# A nanobody against a Streptomyces phosphopantetheine-binding protein

The starting design is a 121-residue nanobody (VHH) that sits against a mostly helical surface of a Streptomyces phosphopantetheine-binding protein. Every structure here is computed, and every verdict on binding comes from assessing those modelled interfaces, with nothing measured.

Target sequence, possibly one domain of the protein: MTPVAAHLAQARDLLRGCLRPPSMSDLISDTDLLAYAGVDSLATIQLIARCEAVLDRPLTPHEAGGLDSITAVAELLATSPAAGTGTSTEGTSERGRA

Starting design: QVQLQESGGGLVQAGGSLRLSCAASRSLDSIVIMNWYRQPPGMQRELVATITRSGLIAYADSVKGRFTISRDRARNTVYLQMNSLKPEDTGVYYCNAELVPRRTARVSEYWGQGTQVTVSS

Computed backbone of the complex, before any changes:
């Protein structure tokens, strides 16, 4: 199991209450754009704060601006404070782009 | 576990102001997000304002420019200043706190009992 795959359920947990309509949680794929699933500016602020709490660090502007799918959130969560600084250098920016 | 107590609701004329308070039973530094929701009569509960532990703030479009969320860390209290009130602002206002433990991504939510705001024309 890849580190990203291990965090997909956690990512979905952090999106609780953010999707519109709420039933979108049953329909959304891991790669769907969250903006099209009803995640507005209010929900985005909540998601950022939840991610910061899990990671125990602030997000950079690039990280905060890149939370556009469940996969993107899972990739961020995989950067855990102990592991994230040295484990990945892939530059995963293309995963957050359409 | 967090206990939340709202106060400050009441009856006010349109154009008036109210300040809601939400006292938390634990340090605001341990709470990741504090929210105000409202439930208008016969409608679904809706998010009105949010303030994060780091100080990010956002509002629903319907209240921007009229409502201000703020906090007093020394009193473990979050406020909602509501100005230029309209009859459509009538509803039960709820304080909500989110805790998110490190590493688990489990969001725990806690709710106050609510305070009634009635705006008469």
């Amino acid at each position: 199991m890849t580190p990203v795959a291990a965090h997909l359920a956690q990512a979905r947990d952090l999106l609780r209450g953010c999707l519109r309509p709420p039933s979108m949680s049953d329909l959304i794929s891991d790669t769907d754009l969250l903006a099209y699933a009803g995640v507005d500016s209010l929900a985005t602020i909540q998601l950022i704060a939840r991610c910061e709490a899990v990671l125990d660090r602030p997000l950079t502007p690039h990280e905060a601006g890149g939370l556009d799918s469940i996969t993107a959130v899972a990739e961020l969560l995989a950067t855990s404070p102990a592991a994230g600084t040295g484990t990945s250098t892939e530059g995963t920016s293309e995963r957050g782009r359409a | 576990q967090v206990q939340l107590q709202e106060s400050g609701g009441g009856l006010v004329q349109a154009g008036g102001s109210l300040r809601l308070s939400c006292a938390a039973s634990r340090s605001l530094d341990s709470i990741v997000i504090m929210n105000w929701y409202r439930q208008p009569p016969g409608m679904q509960r809706e998010l009105v304002a949010t303030i994060t532990r780091s100080g990010l703030i956002a509002y629903a479009d319907s209240v921007k420019g009229r409502f201000t969320i703020s906090r007093d860390r020394a009193r473990n209290t979050v406020y909602l200043q509501m100005n230029s009130l309209k009859p459509e602002d009538t509803g039960v206002y709820y304080c909500n706190a989110e805790l998110v433990p490190r590493r688990t991504a489990r969001v725990s939510e806690y709710w106050g009992q609510g305070t009634q705001v009635t705006v008469s024309s």

Numbering is sequential along each chain and follows no antibody scheme. The binder's CDR1, CDR2 and framework L47 lie along the target's helical stretch from L42 to A53. CDR3 covers the target's R50 and reaches on to its V54, D56, Q10 and L14. The polar links include a hydrogen bond from binder N35 to target Q46, and salt bridges from binder E98 to target R50 and from binder R102 to target D56.

Each variant changes the running best, initially the starting design, and is compared with it.

## CDR2 threonines and the CDR3 tip

When T50W is applied, binding to the target is predicted to weaken greatly. The binder's T50, in CDR2, rests against the target's L42 and I45. With tryptophan there, the complex has no reliable modelled arrangement, so the new contacts are unknown. A plausible reading is that the large indole ring cannot fit where a threonine already meets the helix.

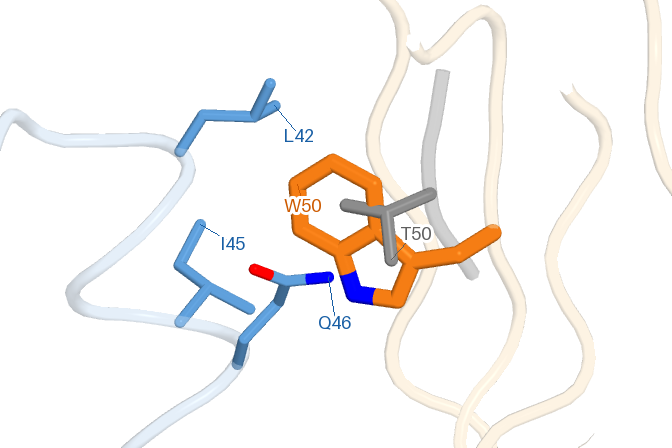
T50W beside target L42, I45 and Q46, with the old side chain in gray, the new one in orange and the target's residues in blue. In every panel, a dashed line is a polar contact in that particular model; the discussion ignores those that don't recur across predictions.

With R102Q, the binder likely ranks below the running best. The binder's R102, in CDR3, lies against the target's D56 and forms a salt bridge with it. Glutamine makes no consistent contact with the target, and the backbone hydrogen bond between binder R103 and target V54 also disappears. The shorter, neutral side chain seems to hold this part of the loop less well, though this variant cannot separate lost charge from lost packing.

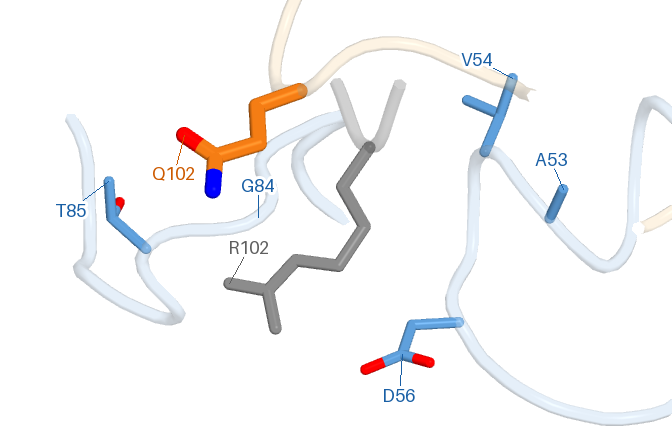
R102Q with target A53, V54 and D56.

Looking at T52D, the predicted binding verdict is strongly unfavorable. The binder's T52, in CDR2, sits against the methyl group of the target's A49, and the aspartate variant yields no dependable pose. Burying a carboxylate against a nonpolar patch is costly, which may account for the result.

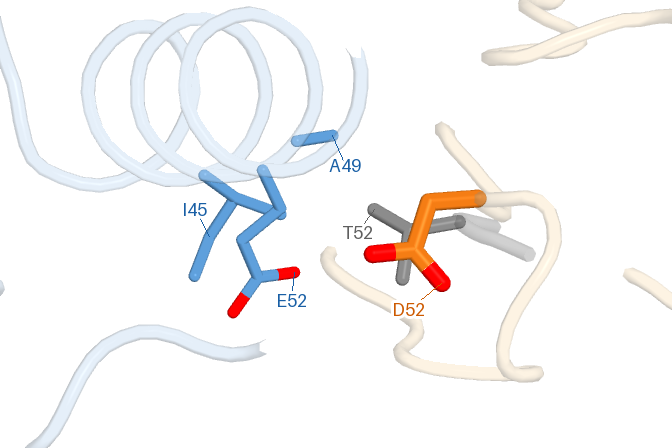
T52D with target I45, A49 and E52.

The A105S change is expected to hurt binding. The binder's A105, in CDR3, touches the target's Q10 and L14, whereas serine keeps only L14. Elsewhere, binder T50 loses target L42 and binder V100 loses target R50. A new hydrogen bond from binder Y37 to target R20 and a contact from binder L56 to target I48 do not compensate. A plain methyl group probably suits this partly hydrophobic spot better than a hydroxyl.

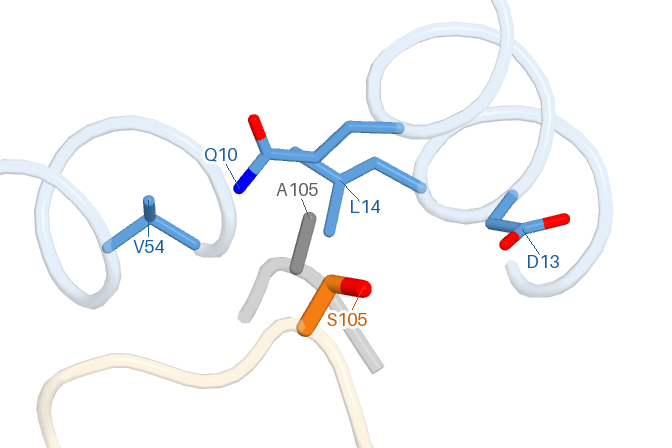
A105S with target Q10, D13, L14 and V54.

## The binder residue facing target Q46

When N35Y is applied, the modelled interaction weakens. The binder's N35, at the end of CDR1, hydrogen-bonds to the target's Q46. Tyrosine keeps a hydrogen bond and also leans against that glutamine, while binder S54 gains a hydrogen bond to target E52 and binder L56 reaches target I48. However, the binder's T50, V100 and R103 lose their links to the target's L42, R50 and V54, respectively. The ring appears to shift the binder, trading established contacts for new ones.

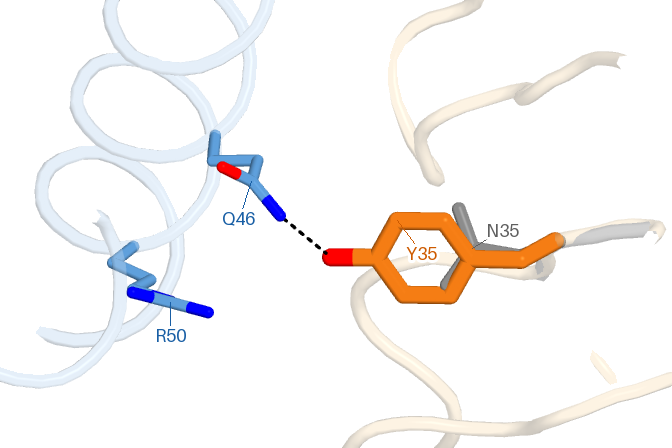
N35Y with target Q46 and R50, the old binder laid onto the new pose.

With N35D, the binder is predicted to rank below the running best. Aspartate is about the size of asparagine and still hydrogen-bonds to the target's Q46, so the contacts do not explain the drop. The cost may lie in bringing a charge into the interface. Together, the two variants suggest that keeping this hydrogen bond is not enough, and that a small, neutral partner fits best.

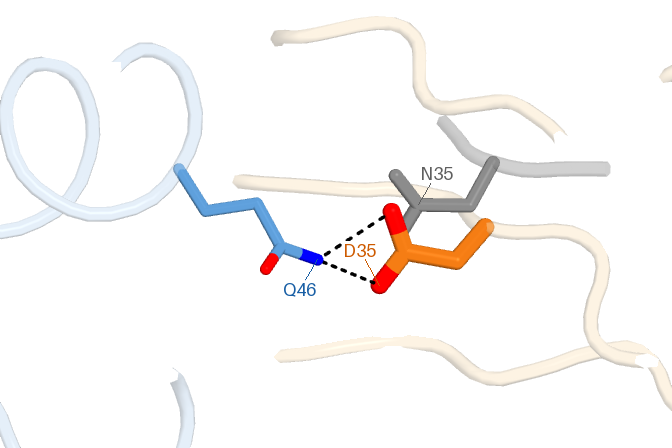
N35D with target Q46.

## Around target A49 and A53

Looking at L56M, the computed binding verdict is favorable. The binder's L56, in CDR2, contacts only the target's I45. Methionine keeps that contact and extends to the target's I48 and A49. Its longer, unbranched side chain can probably follow the helix surface and cover more of this hydrophobic patch. L56M is carried forward into the running best.

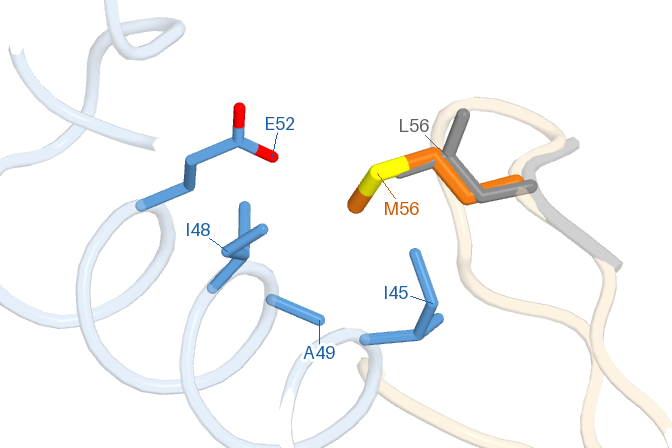
L56M with target I45, I48, A49 and E52.

The V32K change is predicted to hurt binding severely. The binder's V32, in CDR1, nestles against the target's A49 and A53, and with lysine no trustworthy pose emerges. These alanines, one helical turn apart, offer a flat nonpolar surface with nothing to pair with a charge. The target's nearby R50 may also repel the lysine.

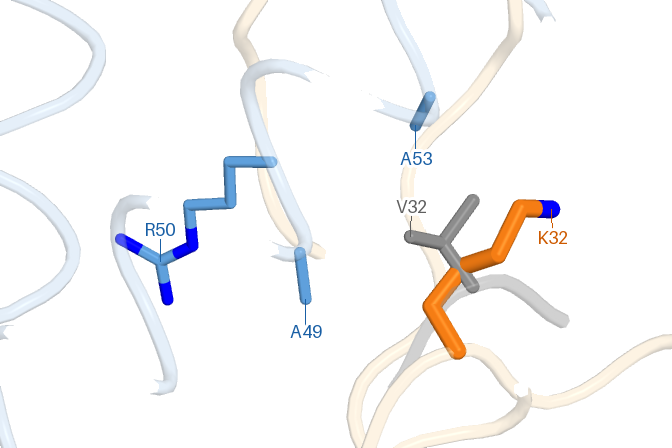
V32K with target A49, R50 and A53.

When R102M is applied, predicted binding stays about the same. In the model of the current running best, the binder's R102 only grazes the target's A53 and V54, and the starting salt bridge is absent. Methionine lies against the target's D56. A positive charge therefore seems dispensable here, and a long side chain able to pack may matter more, which would fit the poorer result with polar glutamine. The running best keeps arginine.

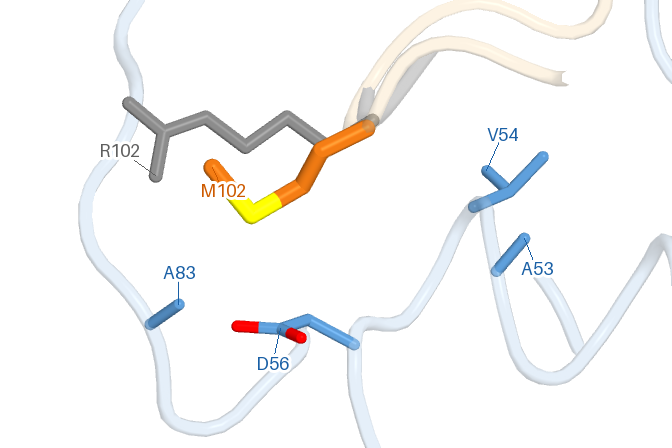
R102M with target A53, V54 and D56, the old binder laid onto the new pose.

With T52Q, the binder likely ranks far below the running best. Replacing the CDR2 threonine that meets the target's A49 again leaves no credible pose. Glutamine is neutral, so charge cannot be the shared explanation for this result and that of aspartate. Both replacements lack threonine's methyl group and branched shape, and both push polar atoms farther out, suggesting a tight, largely nonpolar site.

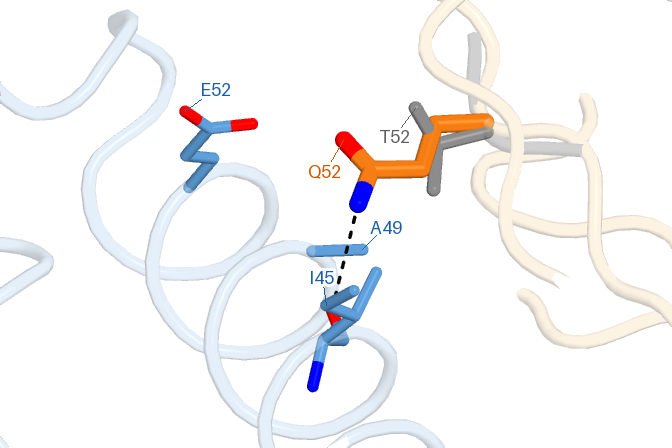
T52Q with target I45, A49 and E52.

Looking at V100L, the predicted binding verdict is neutral. The binder's V100, in CDR3, contacts the target's R50 and A53, while leucine shifts to A53 and V54. Binder T50 trades target L42 for packing and a hydrogen bond with target Q46. Binder Y37 gains a hydrogen bond to target R20, and binder A105 loses target Q10. The gains and losses seem to cancel, and valine stays.

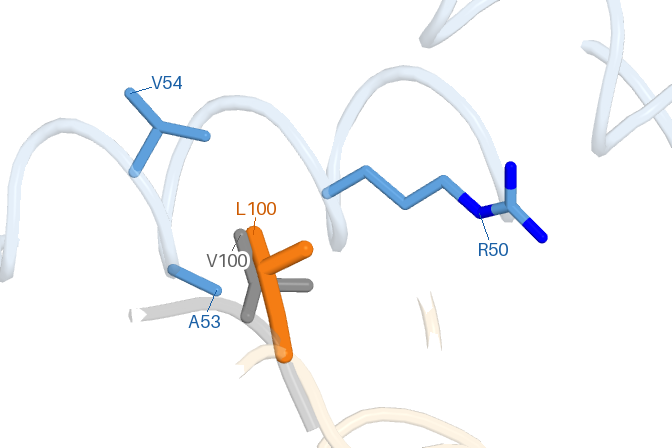
V100L with target R50, A53 and V54.

## CDR1 and its neighbors along the helix

The I33V change is predicted to help binding. The binder's I33, in CDR1, touches the target's Q46 and A49, and valine retains only Q46. Binder T50 also loses target L42, but other contacts form: binder T52 reaches target I45, binder E98 hydrogen-bonds to target Q46, and binder E109 makes a salt bridge with target R16. Removing one carbon may let the surrounding loops settle closer to the target. I33V joins L56M in the running best.

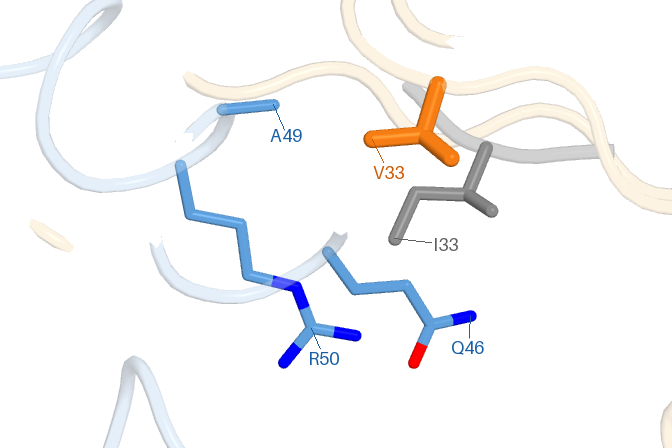
I33V with target Q46, A49 and R50.

When E109Q is applied, the modelled interaction should persist at about the same strength. The binder's E109, in CDR3, gives up its new salt bridge to the target's R16, and glutamine merely brushes the target's R50. That bridge probably contributes little, as is common for ion pairs exposed to water, and is unlikely to explain the gain from I33V. Glutamate is retained.

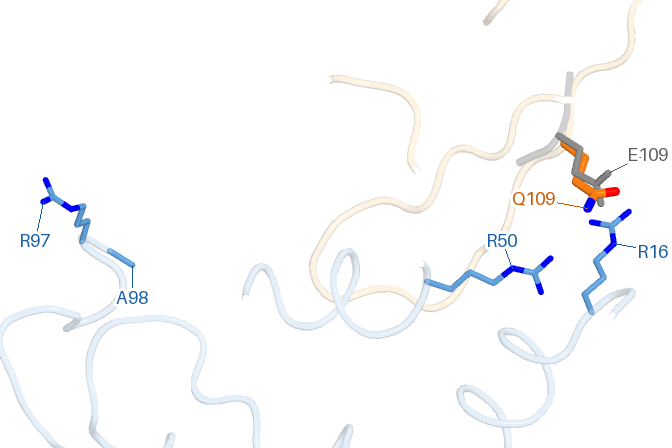
E109Q with target R16 and R50.

With R53S, the binder is expected to rank below the running best. The binder's R53, in CDR2, makes only slight contact with the target's A53, and serine makes no lasting contact at all. So small a difference does not readily explain the result. Arginine might support the loop's shape or contribute through longer-range electrostatics.

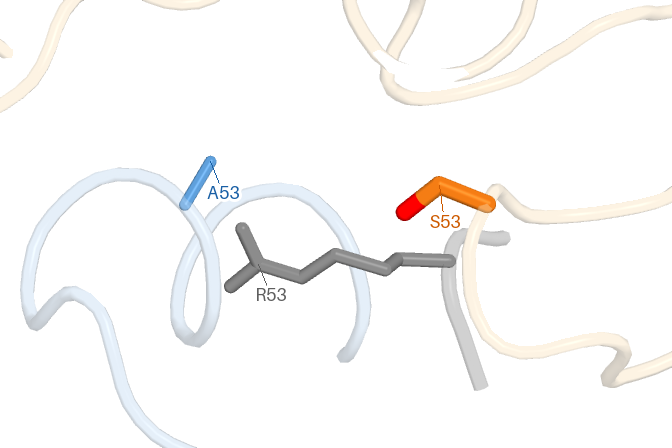
R53S with target A53.

Looking at V33A, the computed binding verdict is strongly unfavorable. The binder's V33 rests on the target's Q46, but alanine has no stable contact with the target. The hydrogen bond from binder N35 to target Q46 goes too, as does the packing of binder T52 on target I45 and of binder V100 on target R50. Position 33 appears to have an optimal size: isoleucine is a little too large, and alanine leaves too little to support the neighboring contacts.

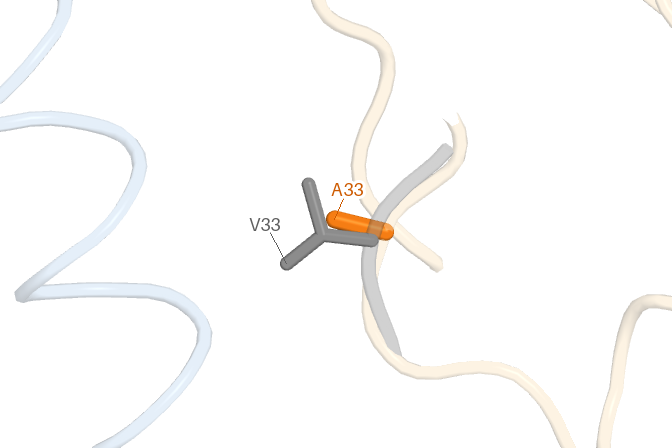
V33A, with the old binder laid onto the new pose and no target residue close enough to be drawn.

The T50N change is predicted to be neutral for binding. The binder's T50 now contacts only the target's I45. Asparagine keeps that contact, packs against the target's L42 and hydrogen-bonds to its backbone, while binder A58 gains target S41. In exchange, binder N35 loses its hydrogen bond to target Q46, and binder V107 and E109 lose their polar links to target R16. Set beside tryptophan, this suggests that the site accepts another small residue but not a bulky one. Threonine stays.

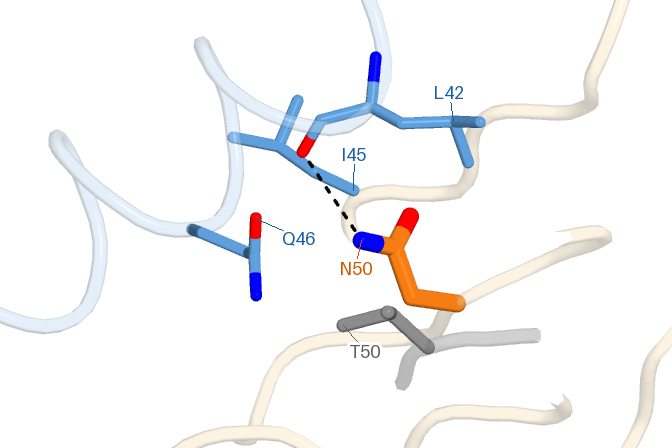
T50N with target L42, I45 and Q46.

## Along CDR3

When V107K is applied, binding is expected to weaken sharply. The binder's V107 lies against the target's L14 and R50, and its backbone hydrogen-bonds to the target's R16. Lysine holds none of these contacts. The binder's E98, V100 and R103 also lose their links to the target's Q46, A53 and V54, respectively, despite new contacts from binder Y37 to target R20 and binder A58 to target S41. Placing a positive charge near two arginines, while removing a compact hydrophobic group, probably displaces the loop.

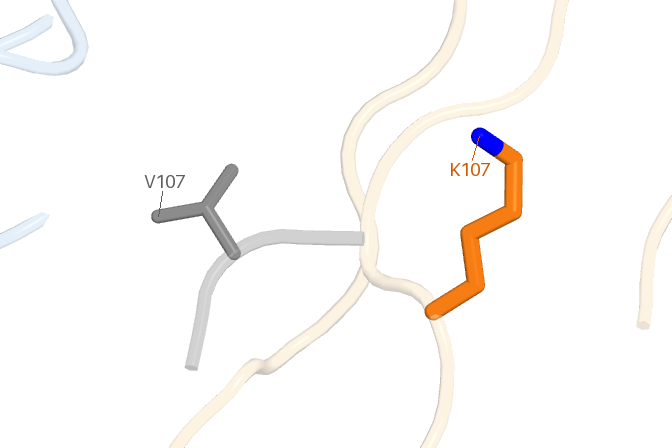
V107K, with the old binder laid onto the new pose and no target residue close enough to be drawn.

With P101D, the binder likely ranks above the running best. The binder's P101 only skims the target's A53 and V54, and aspartate just skims V54. The backbone hydrogen bonds from binder R103 to target V54 and from binder V107 to target R16 are lost, so the contacts do not account for the gain. Removing proline may free the loop's backbone, or the acid may offset the binder's adjacent R102 and R103. P101D is carried forward.

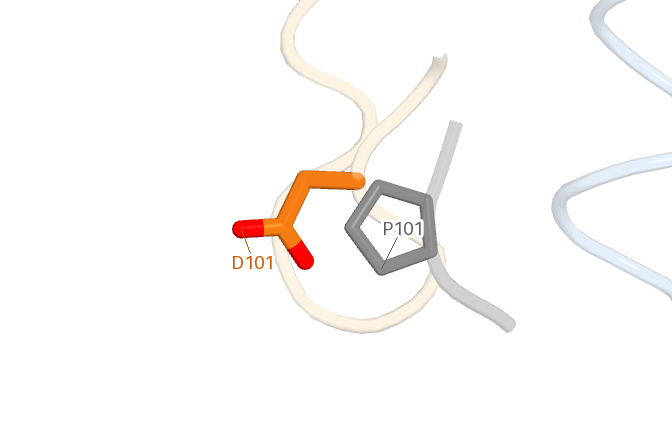
P101D, with no target residue close enough to be drawn.

## The final complex

The best design overall is I33V+L56M+P101D. It is predicted to bind far better than the starting design, and its interface is modelled with confidence.

Final design: QVQLQESGGGLVQAGGSLRLSCAASRSLDSIVVMNWYRQPPGMQRELVATITRSGMIAYADSVKGRFTISRDRARNTVYLQMNSLKPEDTGVYYCNAELVDRRTARVSEYWGQGTQVTVSS

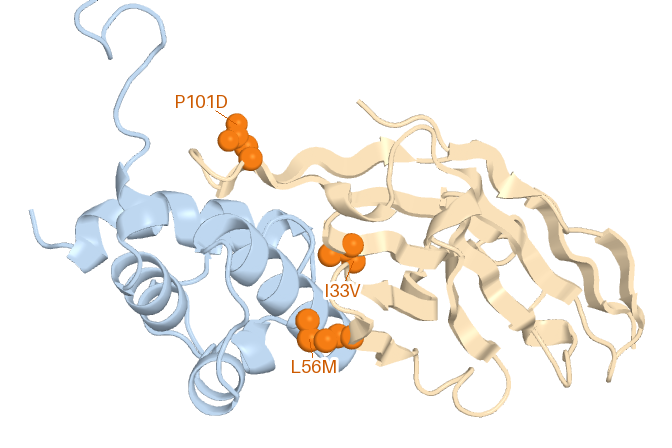
The whole final complex, with the target in pale blue, the binder in pale orange and the side chains that differ from the start as orange spheres.

## What the target wants from a binder

The predictions favor compact, mostly nonpolar side chains along the target's helix from L42 to A53. On the binder, that means valine at 32 against the target's alanines, valine at 33 against target Q46, and threonine at 52 against target I45 and A49. Binder position 56 rewards the longer reach of methionine, while binder L47 and A58 cover target L42. A small residue, threonine or asparagine, suits binder position 50.

At the polar center, the models favor neutral asparagine at binder position 35 facing target Q46. Binder E98 pairs with target Q46 and R50, although no variant tests it.

In CDR3, the predictions favor valine or leucine at 100, alanine at 105 and valine at 107, the last two covering target L14. Aspartate is preferred to proline at 101, and either arginine or methionine serves at 102. The salt bridges to target D56 and R16 appear optional. Arginine at binder position 53, in CDR2, is worth keeping despite its slight contact.

The largest predicted losses come from lysine at binder positions 32 or 107, aspartate or glutamine at 52, tryptophan at 50 and alanine at 33. Tyrosine or aspartate at 35, glutamine at 102, and serine at 53 or 105 are also disfavored.